# Reading an antibody interface on a Nostocaceae PH domain-containing protein

The starting design was an antibody Fv set against a PH domain-containing protein from Nostocaceae. All structures and outcomes here came from prediction, and real binding may differ.

Target sequence: MKYWRIEGTYLVYIELDYDVPLQFIFTEERLSQWVQHLSEKRWGTPEVIDEFFNAASTWMIQHQKDKVFV

Starting design: VH: EVKLVESGGGLVQPGGSLTLSCATSGFTFSDYNMYWVRQTPEKRLEWVAYISKSSLYIYYSDAVKGRFTISRDNAKNTLFLQMSRLKSEDTAVYYCARNSRRKEYYWGQGTSVTVSS VL: DVVMTQTPLSLPVSLGDQASISCRSSQSLGPFDEYQSLHWYLQKPGQSPKLLIYKVSNRASGVPDRFSGSGSGTDFTLKISRVEAEDLGVYFCSQTLDYEEMTFGGGTKLEIK

Folding the sequences together gives this model.
């Protein structure tokens, strides 16, 4: 990855250390809300957002839990 | 031990210039984003400027935009603030601060800048 | 611009009292209530500000558990369950929604009666 790294359960934007808590991105709706939020940043370029989306989507699939939300 | 030491403050007349320095040690300076924050005589805290770890992103508050320049020398572990066209409203204690992602924001001791005629 | 409004300006207490400080932002500080970029600092007399609480409710390293933060939307609260003499000083809330900017509340002076 060029812009982001995974650190524990966080996706971290390398240049700013801006962190996104992956453990709270357990639905496509939450993922879309994060994408929208990041797209509002001055540094949220299409390339940065595309890499974020791919990494977060991969995380969701690898942790394929329609988690029991109790 | 993380240390941030500001210097270069002093008394200056309106329209004058100063350059502040922040010497750092005890951490890998090039891994951290840096801030200048000032505290007015009324004790209000005001953000001044921001620089990312590789200097790719540089931002200023509206109050100082066009007059102040933030920079860093990662080889010398030093943060700078070049101040020009100083106004009485710029009178403050100036702190450099290190962003810690989730746990610790370290601030220096501050250097005093007084702009008066 | 995100405006931070902090109340009260001065909070006189007796040792052992509970203390509560409010901070309000002019806009949401994150996409979710669980993850908002609202922080609290304590500035003791003659010292620089030190981080107390980050991201609404997380205590910084070495901060006693009598300090707790809470809030949602644009309304945030710092509570001290039992005030000690070492807790005296000025408390500031701050925001880092975009990480490149900080704005601060006006401060709350915690002082002993």
């Amino acid at each position: 990855m060029k812009y982001w790294r995974i650190e524990g359960t966080y996706l971290v934007y390398i240049e700013l250390d801006y962190d996104v808590p992956l453990q709270f991105i357990f639905t496509e709706e939450r993922l879309s809300q994060w994408v929208q939020h990041l797209s509002e940043k001055r540094w949220g370029t299409p390339e940065v957002i595309d890499e974020f989306f791919n990494a977060a989507s991969t995380w969701m699939i690898q942790h394929q839990k329609d988690k029991v939300f109790v | 031990e993380v240390k941030l030491v500001e210097s270069g403050g002093g008394l200056v007349q309106p329209g004058g210039s100063l350059t502040l320095s922040c010497a750092t040690s005890g951490f890998t300076f090039s891994d951290y984003n840096m801030y200048w924050v000032r505290q007015t005589p009324e004790k209000r805290l005001e953000w001044v400027a921001y620089i990312s770890k590789s200097s790719l992103y540089i931002y200023y508050s509206d109050a100082v935009k066009g007059r102040f320049t933030i920079s860093r020398d990662n080889a010398k572990n030093t943060l700078f603030l070049q101040m020009s066209r100083l106004k009485s409203e710029d009178t403050a204690v100036y702190y450099c601060a290190r962003n810690s992602r989730r746990k610790e924001y370290y601030w220096g001791q501050g250097t005093s800048v007084t702009v008066s005629s | 611009d995100v405006v931070m409004t902090q109340t009260p300006l001065s909070l006189p207490v007796s040792l052992g009292d509970q203390a509560s400080i409010s901070c309000r932002s002019s806009q949401s500080l994150g996409p979710f209530d669980e993850y908002q970029s609202l922080h609290w600092y304590l500035q003791k007399p003659g010292q620089s500000p030190k981080l107390l609480i980050y991201k609404v409710s997380n205590r910084a390293s070495g901060v006693p558990d009598r300090f707790s933060g809470s809030g949602s939307g644009t309304d945030f609260t710092l509570k001290i369950s039992r005030v000690e003499a070492e807790d005296l000083g000025v408390y500031f809330c701050s925001q880092t929604l975009d990480y490149e900017e900080m704005t601060f509340g006006g401060g709350t002076k915690l002082e002993i009666k």

Residues are numbered sequentially along each chain. Heavy-chain CDR-H2 lay against the target loop holding Glu15 and Leu16, while CDR-H3 arginines reached the acidic strand residues Glu7, Asp17 and Asp19. Light-chain CDR-L1 rested on the target helix bearing Arg30 and Trp34, and acidic CDR-L3 residues paired with target Lys41 and Arg42. Each candidate was built from, and compared with, the template, meaning the best design so far.

## Heavy-chain Tyr50Trp and light-chain Pro31Asp

Heavy-chain Tyr50 touched target Leu16, and light-chain Pro31 leaned on target Trp34 and His37. Predicted binding was level with the template. The pose shifted, with Trp50 still on target Leu16 and Asp31 only grazing target Arg30. Light-chain Phe32 picked up target His37, perhaps compensating.

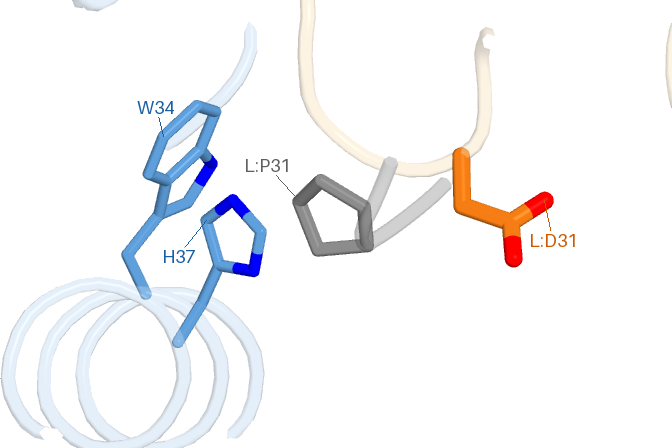
Light-chain Pro31Asp near target Trp34 and His37, with the old side chain gray, the new one orange and target residues blue. Dashes in these pictures mark polar contacts in a single prediction; some don't hold up in repeat predictions, and the text doesn't count them.

## Light-chain Glu34Gln and Tyr99Asp

Light-chain Glu34 formed a salt bridge with target Arg30, while Tyr99 contacted target Asp17, Tyr18 and Asp19. With both replacements installed, the candidate was modelled as an equivalent binder. Gln34 held no lasting contact and Asp99 merely brushed target Tyr18, so neither original side chain seemed essential here.

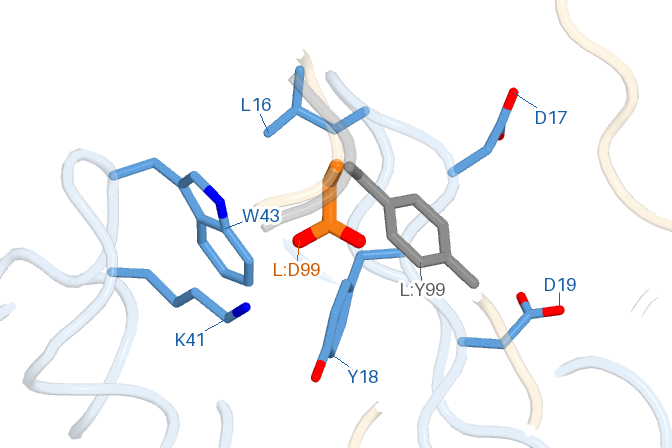
Light-chain Tyr99Asp with target Leu16, Asp17, Tyr18 and Asp19.

## Heavy-chain Ser52Thr and light-chain Pro31Arg

Heavy-chain Ser52 hydrogen-bonded to target Glu15, and light-chain Pro31 sat on the target helix. Binding was expected to be comparable. Thr52 kept the hydrogen bond and reached target Leu16, as suits another small hydroxyl side chain. Arg31 found no steady partner.

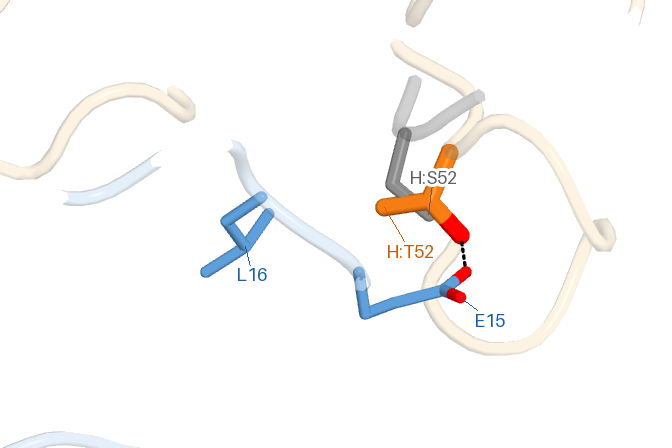
Heavy-chain Ser52Thr beside target Glu15 and Leu16.

## Heavy-chain Ser52His and light-chain Tyr35Met

Heavy-chain Ser52 held target Glu15. Light-chain Tyr35 hydrogen-bonded to target Asp19 and packed against target Pro21 and Trp34. The candidate ranked below the template in predicted binding. No reliable pose emerged, so crowding by histidine and loss of the tyrosine's ring and hydroxyl remained only possible causes.

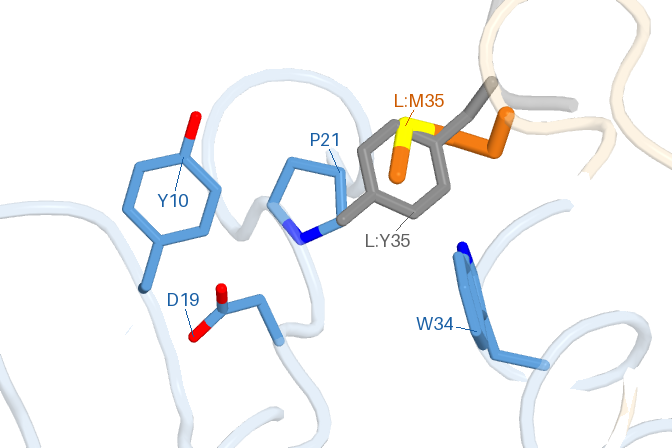
Light-chain Tyr35Met with target Tyr10, Asp19, Pro21 and Trp34.

## Light-chain Glu101Asn

Light-chain Glu101, like its neighbor Glu100, formed a salt bridge with target Arg42. The candidate's computed association was favored over the template's. Asn101 made no steady contact, but light-chain Tyr35 gained packing on target Tyr18, and Tyr99 on target Leu16. Removing a charge from this acidic loop may have let it settle better. The candidate became the template.

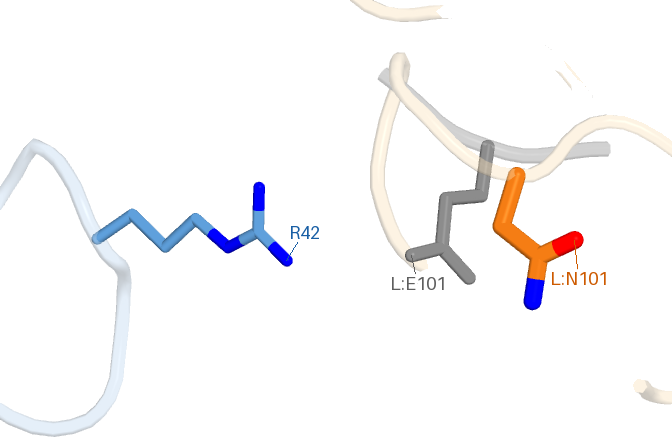
Light-chain Glu101Asn near target Arg42.

## Heavy-chain Ser54Ala and light-chain Tyr35Pro

Heavy-chain Ser54 bonded to target Glu15 through both backbone and side chain, while light-chain Tyr35 spanned target Tyr18, Asp19, Pro21 and Trp34. The prediction was a loss relative to the template. Ala54 kept only the backbone bond, Pro35 lost touch with the target, and light-chain Glu34 also disengaged. Losing the broad aromatic contact was a plausible cause, though the missing serine hydroxyl could have contributed.

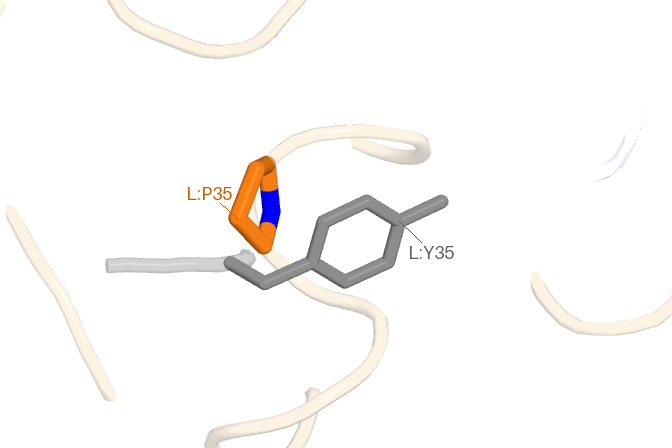
Light-chain Tyr35Pro, with the old binder laid onto the new pose and no target residue near enough to draw.

## Heavy-chain Arg101Ser and light-chain Leu97Gly

Heavy-chain Arg101 paired with target Glu7 and packed on Asp17, but lay near the like charge of target Arg5. Light-chain Leu97 made a backbone hydrogen bond with target Lys41. The candidate was predicted to be an equivalent binder. Ser101 bonded to target Asp17 through backbone, and Gly97 lost contact. Relief of repulsion may have offset the lost salt bridge.

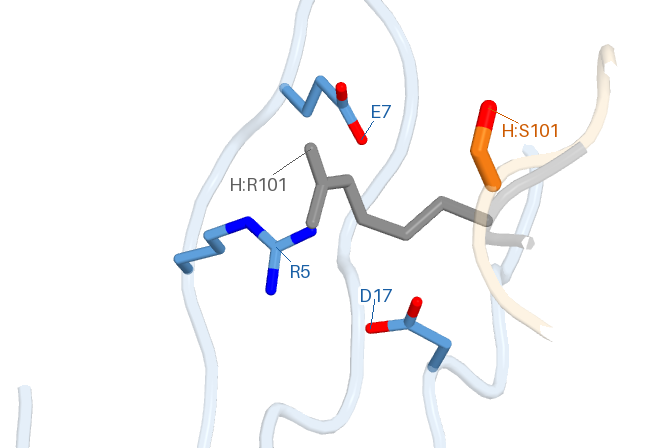
Heavy-chain Arg101Ser with target Arg5, Glu7 and Asp17.

## Heavy-chain Ser100Arg and light-chain Leu97Glu

Heavy-chain Ser100 had no steady contact, and light-chain Leu97 offered only its backbone bond with target Lys41. Binding was expected to be better. Arg100 packed against target Asp17. Glu97 kept the backbone bond, added a salt bridge to target Lys41, and hydrogen-bonded to target Tyr18 and His37. Each new charge complemented its surroundings, which probably helped, although their shares could not be separated. Both replacements were carried forward.

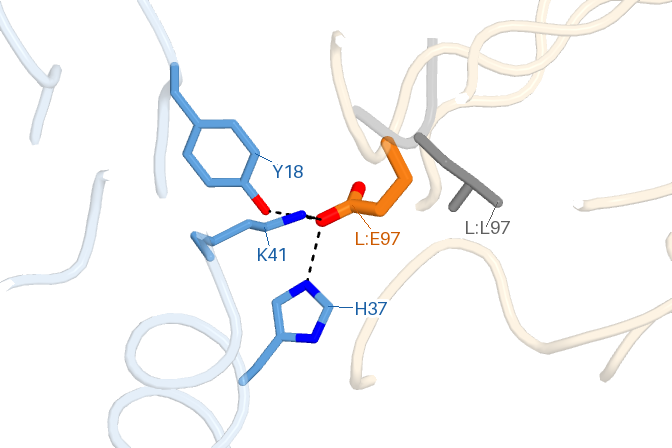
Light-chain Leu97Glu among target Tyr18, His37 and Lys41.

## Heavy-chain Asp31Ile and light-chain Tyr99Gly

Heavy-chain Asp31 skimmed target Asp17. Light-chain Tyr99 now packed on target Leu16 and Tyr18 and bonded to the Leu16 backbone. In the model, this candidate ranked alongside the template. Both new residues made only faint contact, while light-chain Asn101 gained a hydrogen bond to target Arg42. The tyrosine again appeared dispensable.

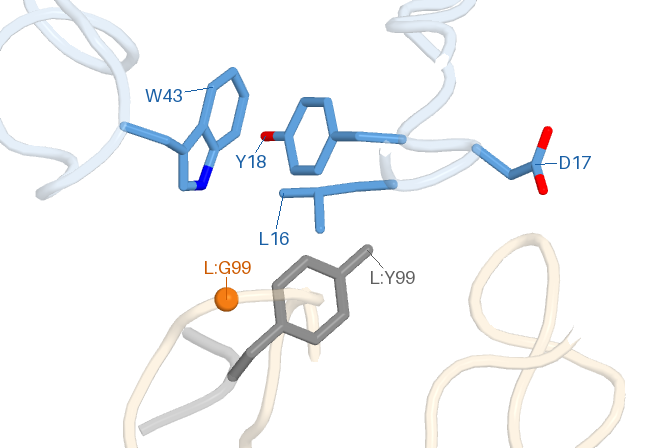
Light-chain Tyr99Gly with target Leu16, Asp17, Tyr18 and Trp43.

## Heavy-chain Leu56Ile

Heavy-chain Leu56 rested on target Glu15. Predicted association was on par with the template. Ile56 made the same contact, suggesting that either branched hydrophobic shape served.

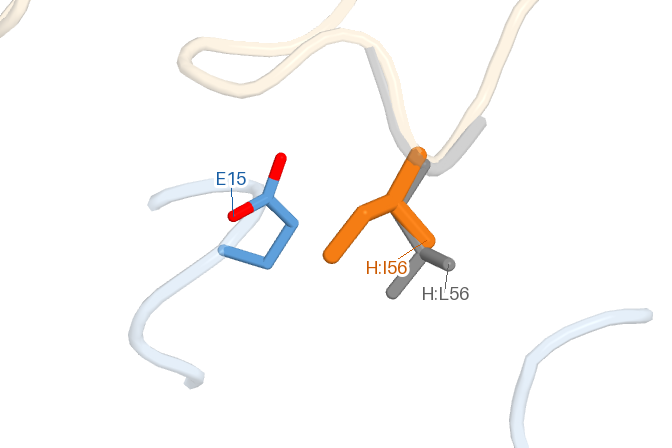
Heavy-chain Leu56Ile beside target Glu15.

## Light-chain Glu34Leu

Light-chain Glu34 packed on target Phe24 and paired with target Arg30. The computed result was a loss in binding. Leu34 kept the packing but could not form the salt bridge. Since glutamine had been tolerated in an earlier pair, the position may have needed polarity more than charge, or the bridge may have mattered more in this template.

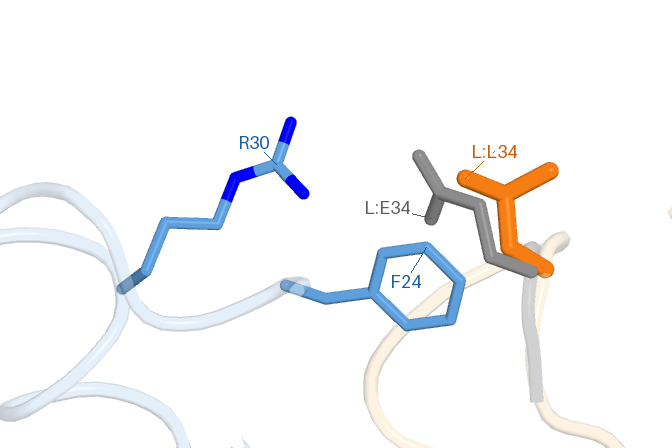
Light-chain Glu34Leu with target Phe24 and Arg30.

## Heavy-chain Asp31Ile and Tyr57Leu

Heavy-chain Asp31 grazed target Asp17, while Tyr57 hydrogen-bonded to target Tyr13 and covered target Glu15, Leu16 and Trp43. The candidate was modelled as an equivalent binder. Ile31 stayed peripheral, and Leu57 kept only target Glu15 and Leu16. Covering that loop was apparently enough.

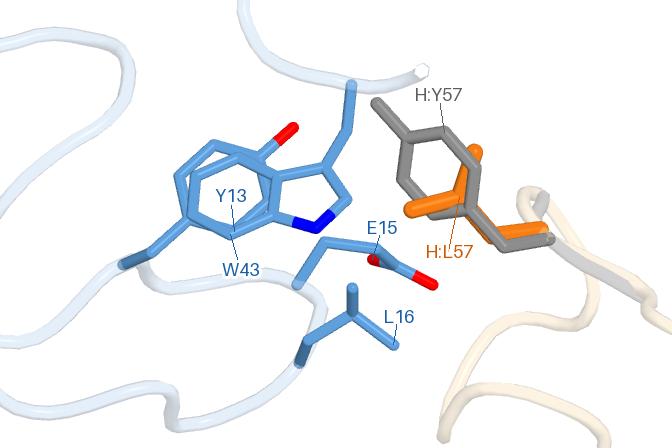
Heavy-chain Tyr57Leu with target Tyr13, Glu15, Leu16 and Trp43.

## Heavy-chain Arg102Tyr and light-chain Tyr99Gly

Heavy-chain Arg102 packed on target Tyr18 and held target Asp19 by a salt bridge and a backbone bond. Light-chain Tyr99 lay on target Leu16 and Tyr18. Binding was predicted to improve. Tyr102 only brushed target Tyr18, and Gly99 had no steady contact. Elsewhere, heavy-chain Tyr50 gained target Leu16, heavy-chain Lys53 bonded to target Glu15, and light-chain Tyr35 regained target Tyr18. The replacements' own contacts did not explain the gain, which may have come from neighbors reseating. Both entered the template.

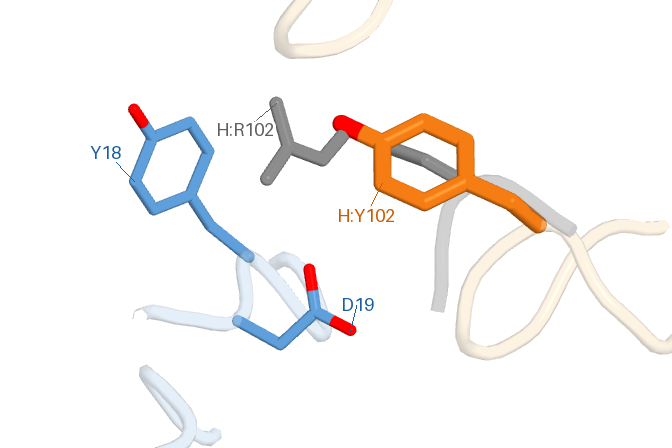
Heavy-chain Arg102Tyr near target Tyr18 and Asp19.

## Light-chain Phe32Pro

Light-chain Phe32 spread over target Arg30, Gln33 and Trp34. The candidate ranked below the template as a predicted binder. Pro32 reached only target Trp34, and light-chain Tyr35 lost its hold on target Tyr18 and the Asp19 backbone. Proline probably covered too little of the helix and may have distorted the loop.

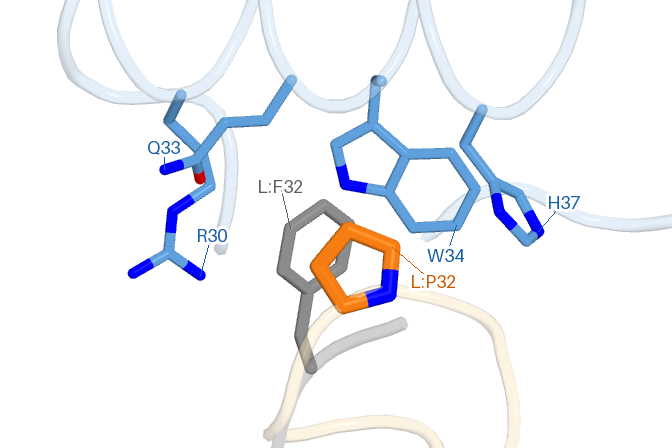
Light-chain Phe32Pro against target Arg30, Gln33, Trp34 and His37.

## Heavy-chain Ser52Tyr and Leu56Arg

Heavy-chain Ser52 and Leu56 both touched target Glu15, the serine through a hydrogen bond. Computed association was disfavored relative to the template. Tyr52 moved onto target Leu16, which heavy-chain Asn33 and Tyr50 no longer packed against, and Arg56 formed no salt bridge. The larger side chains likely disrupted a close fit around the loop.

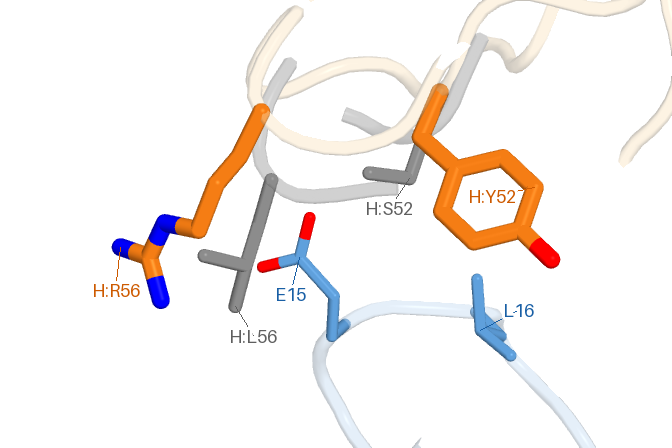
Heavy-chain Ser52Tyr and Leu56Arg with target Glu15 and Leu16.

## Heavy-chain Ser52Arg and light-chain Tyr35Met

Heavy-chain Ser52 bonded to target Glu15, and light-chain Tyr35 contacted target Tyr18, Pro21, Trp34 and the Asp19 backbone. The prediction was a large loss in binding. No dependable pose was found. The result fitted earlier losses with bulk at heavy-chain 52 or without light-chain Tyr35, although neither change was ever tested alone.

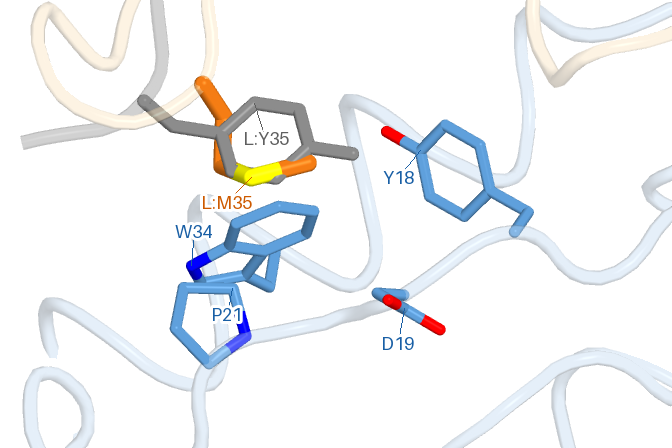
Light-chain Tyr35Met with target Tyr18, Asp19, Pro21 and Trp34.

## The final design and what the target favors

The best design carried heavy-chain Ser100Arg and Arg102Tyr with light-chain Leu97Glu, Tyr99Gly and Glu101Asn. Its predicted binding was far better than the starting design's, with moderate confidence in the modelled interface.

Final design: VH: EVKLVESGGGLVQPGGSLTLSCATSGFTFSDYNMYWVRQTPEKRLEWVAYISKSSLYIYYSDAVKGRFTISRDNAKNTLFLQMSRLKSEDTAVYYCARNRRYKEYYWGQGTSVTVSS VL: DVVMTQTPLSLPVSLGDQASISCRSSQSLGPFDEYQSLHWYLQKPGQSPKLLIYKVSNRASGVPDRFSGSGSGTDFTLKISRVEAEDLGVYFCSQTEDGENMTFGGGTKLEIK

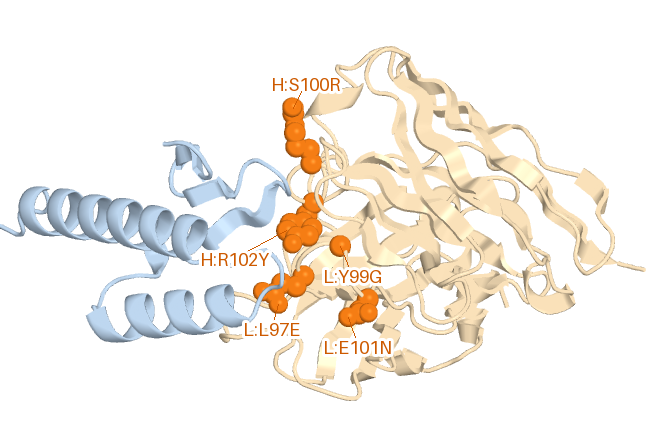
The final complex, with the target pale blue, the binder pale orange and side chains that differ from the start as orange spheres.

The predictions favored a close fit around target Glu15 and Leu16, with a small hydroxyl side chain at heavy-chain 52 and hydrophobic cover from heavy-chain 56 and 57. They favored aromatics at light-chain 32, on the target helix, and at light-chain 35, between target Tyr18, Pro21 and Trp34. Light-chain 34 did best with a polar residue facing target Arg30.

Charge appeared useful where it was well placed, with heavy-chain Arg100 beside target Asp17 and light-chain Glu97 beside target Lys41. Yet the salt bridges from light-chain 101 and heavy-chain 102 were expendable, as was the ring at light-chain 99. The predictions argued against bulk at heavy-chain 52, proline at light-chain 32, leucine at light-chain 34 and giving up light-chain Tyr35.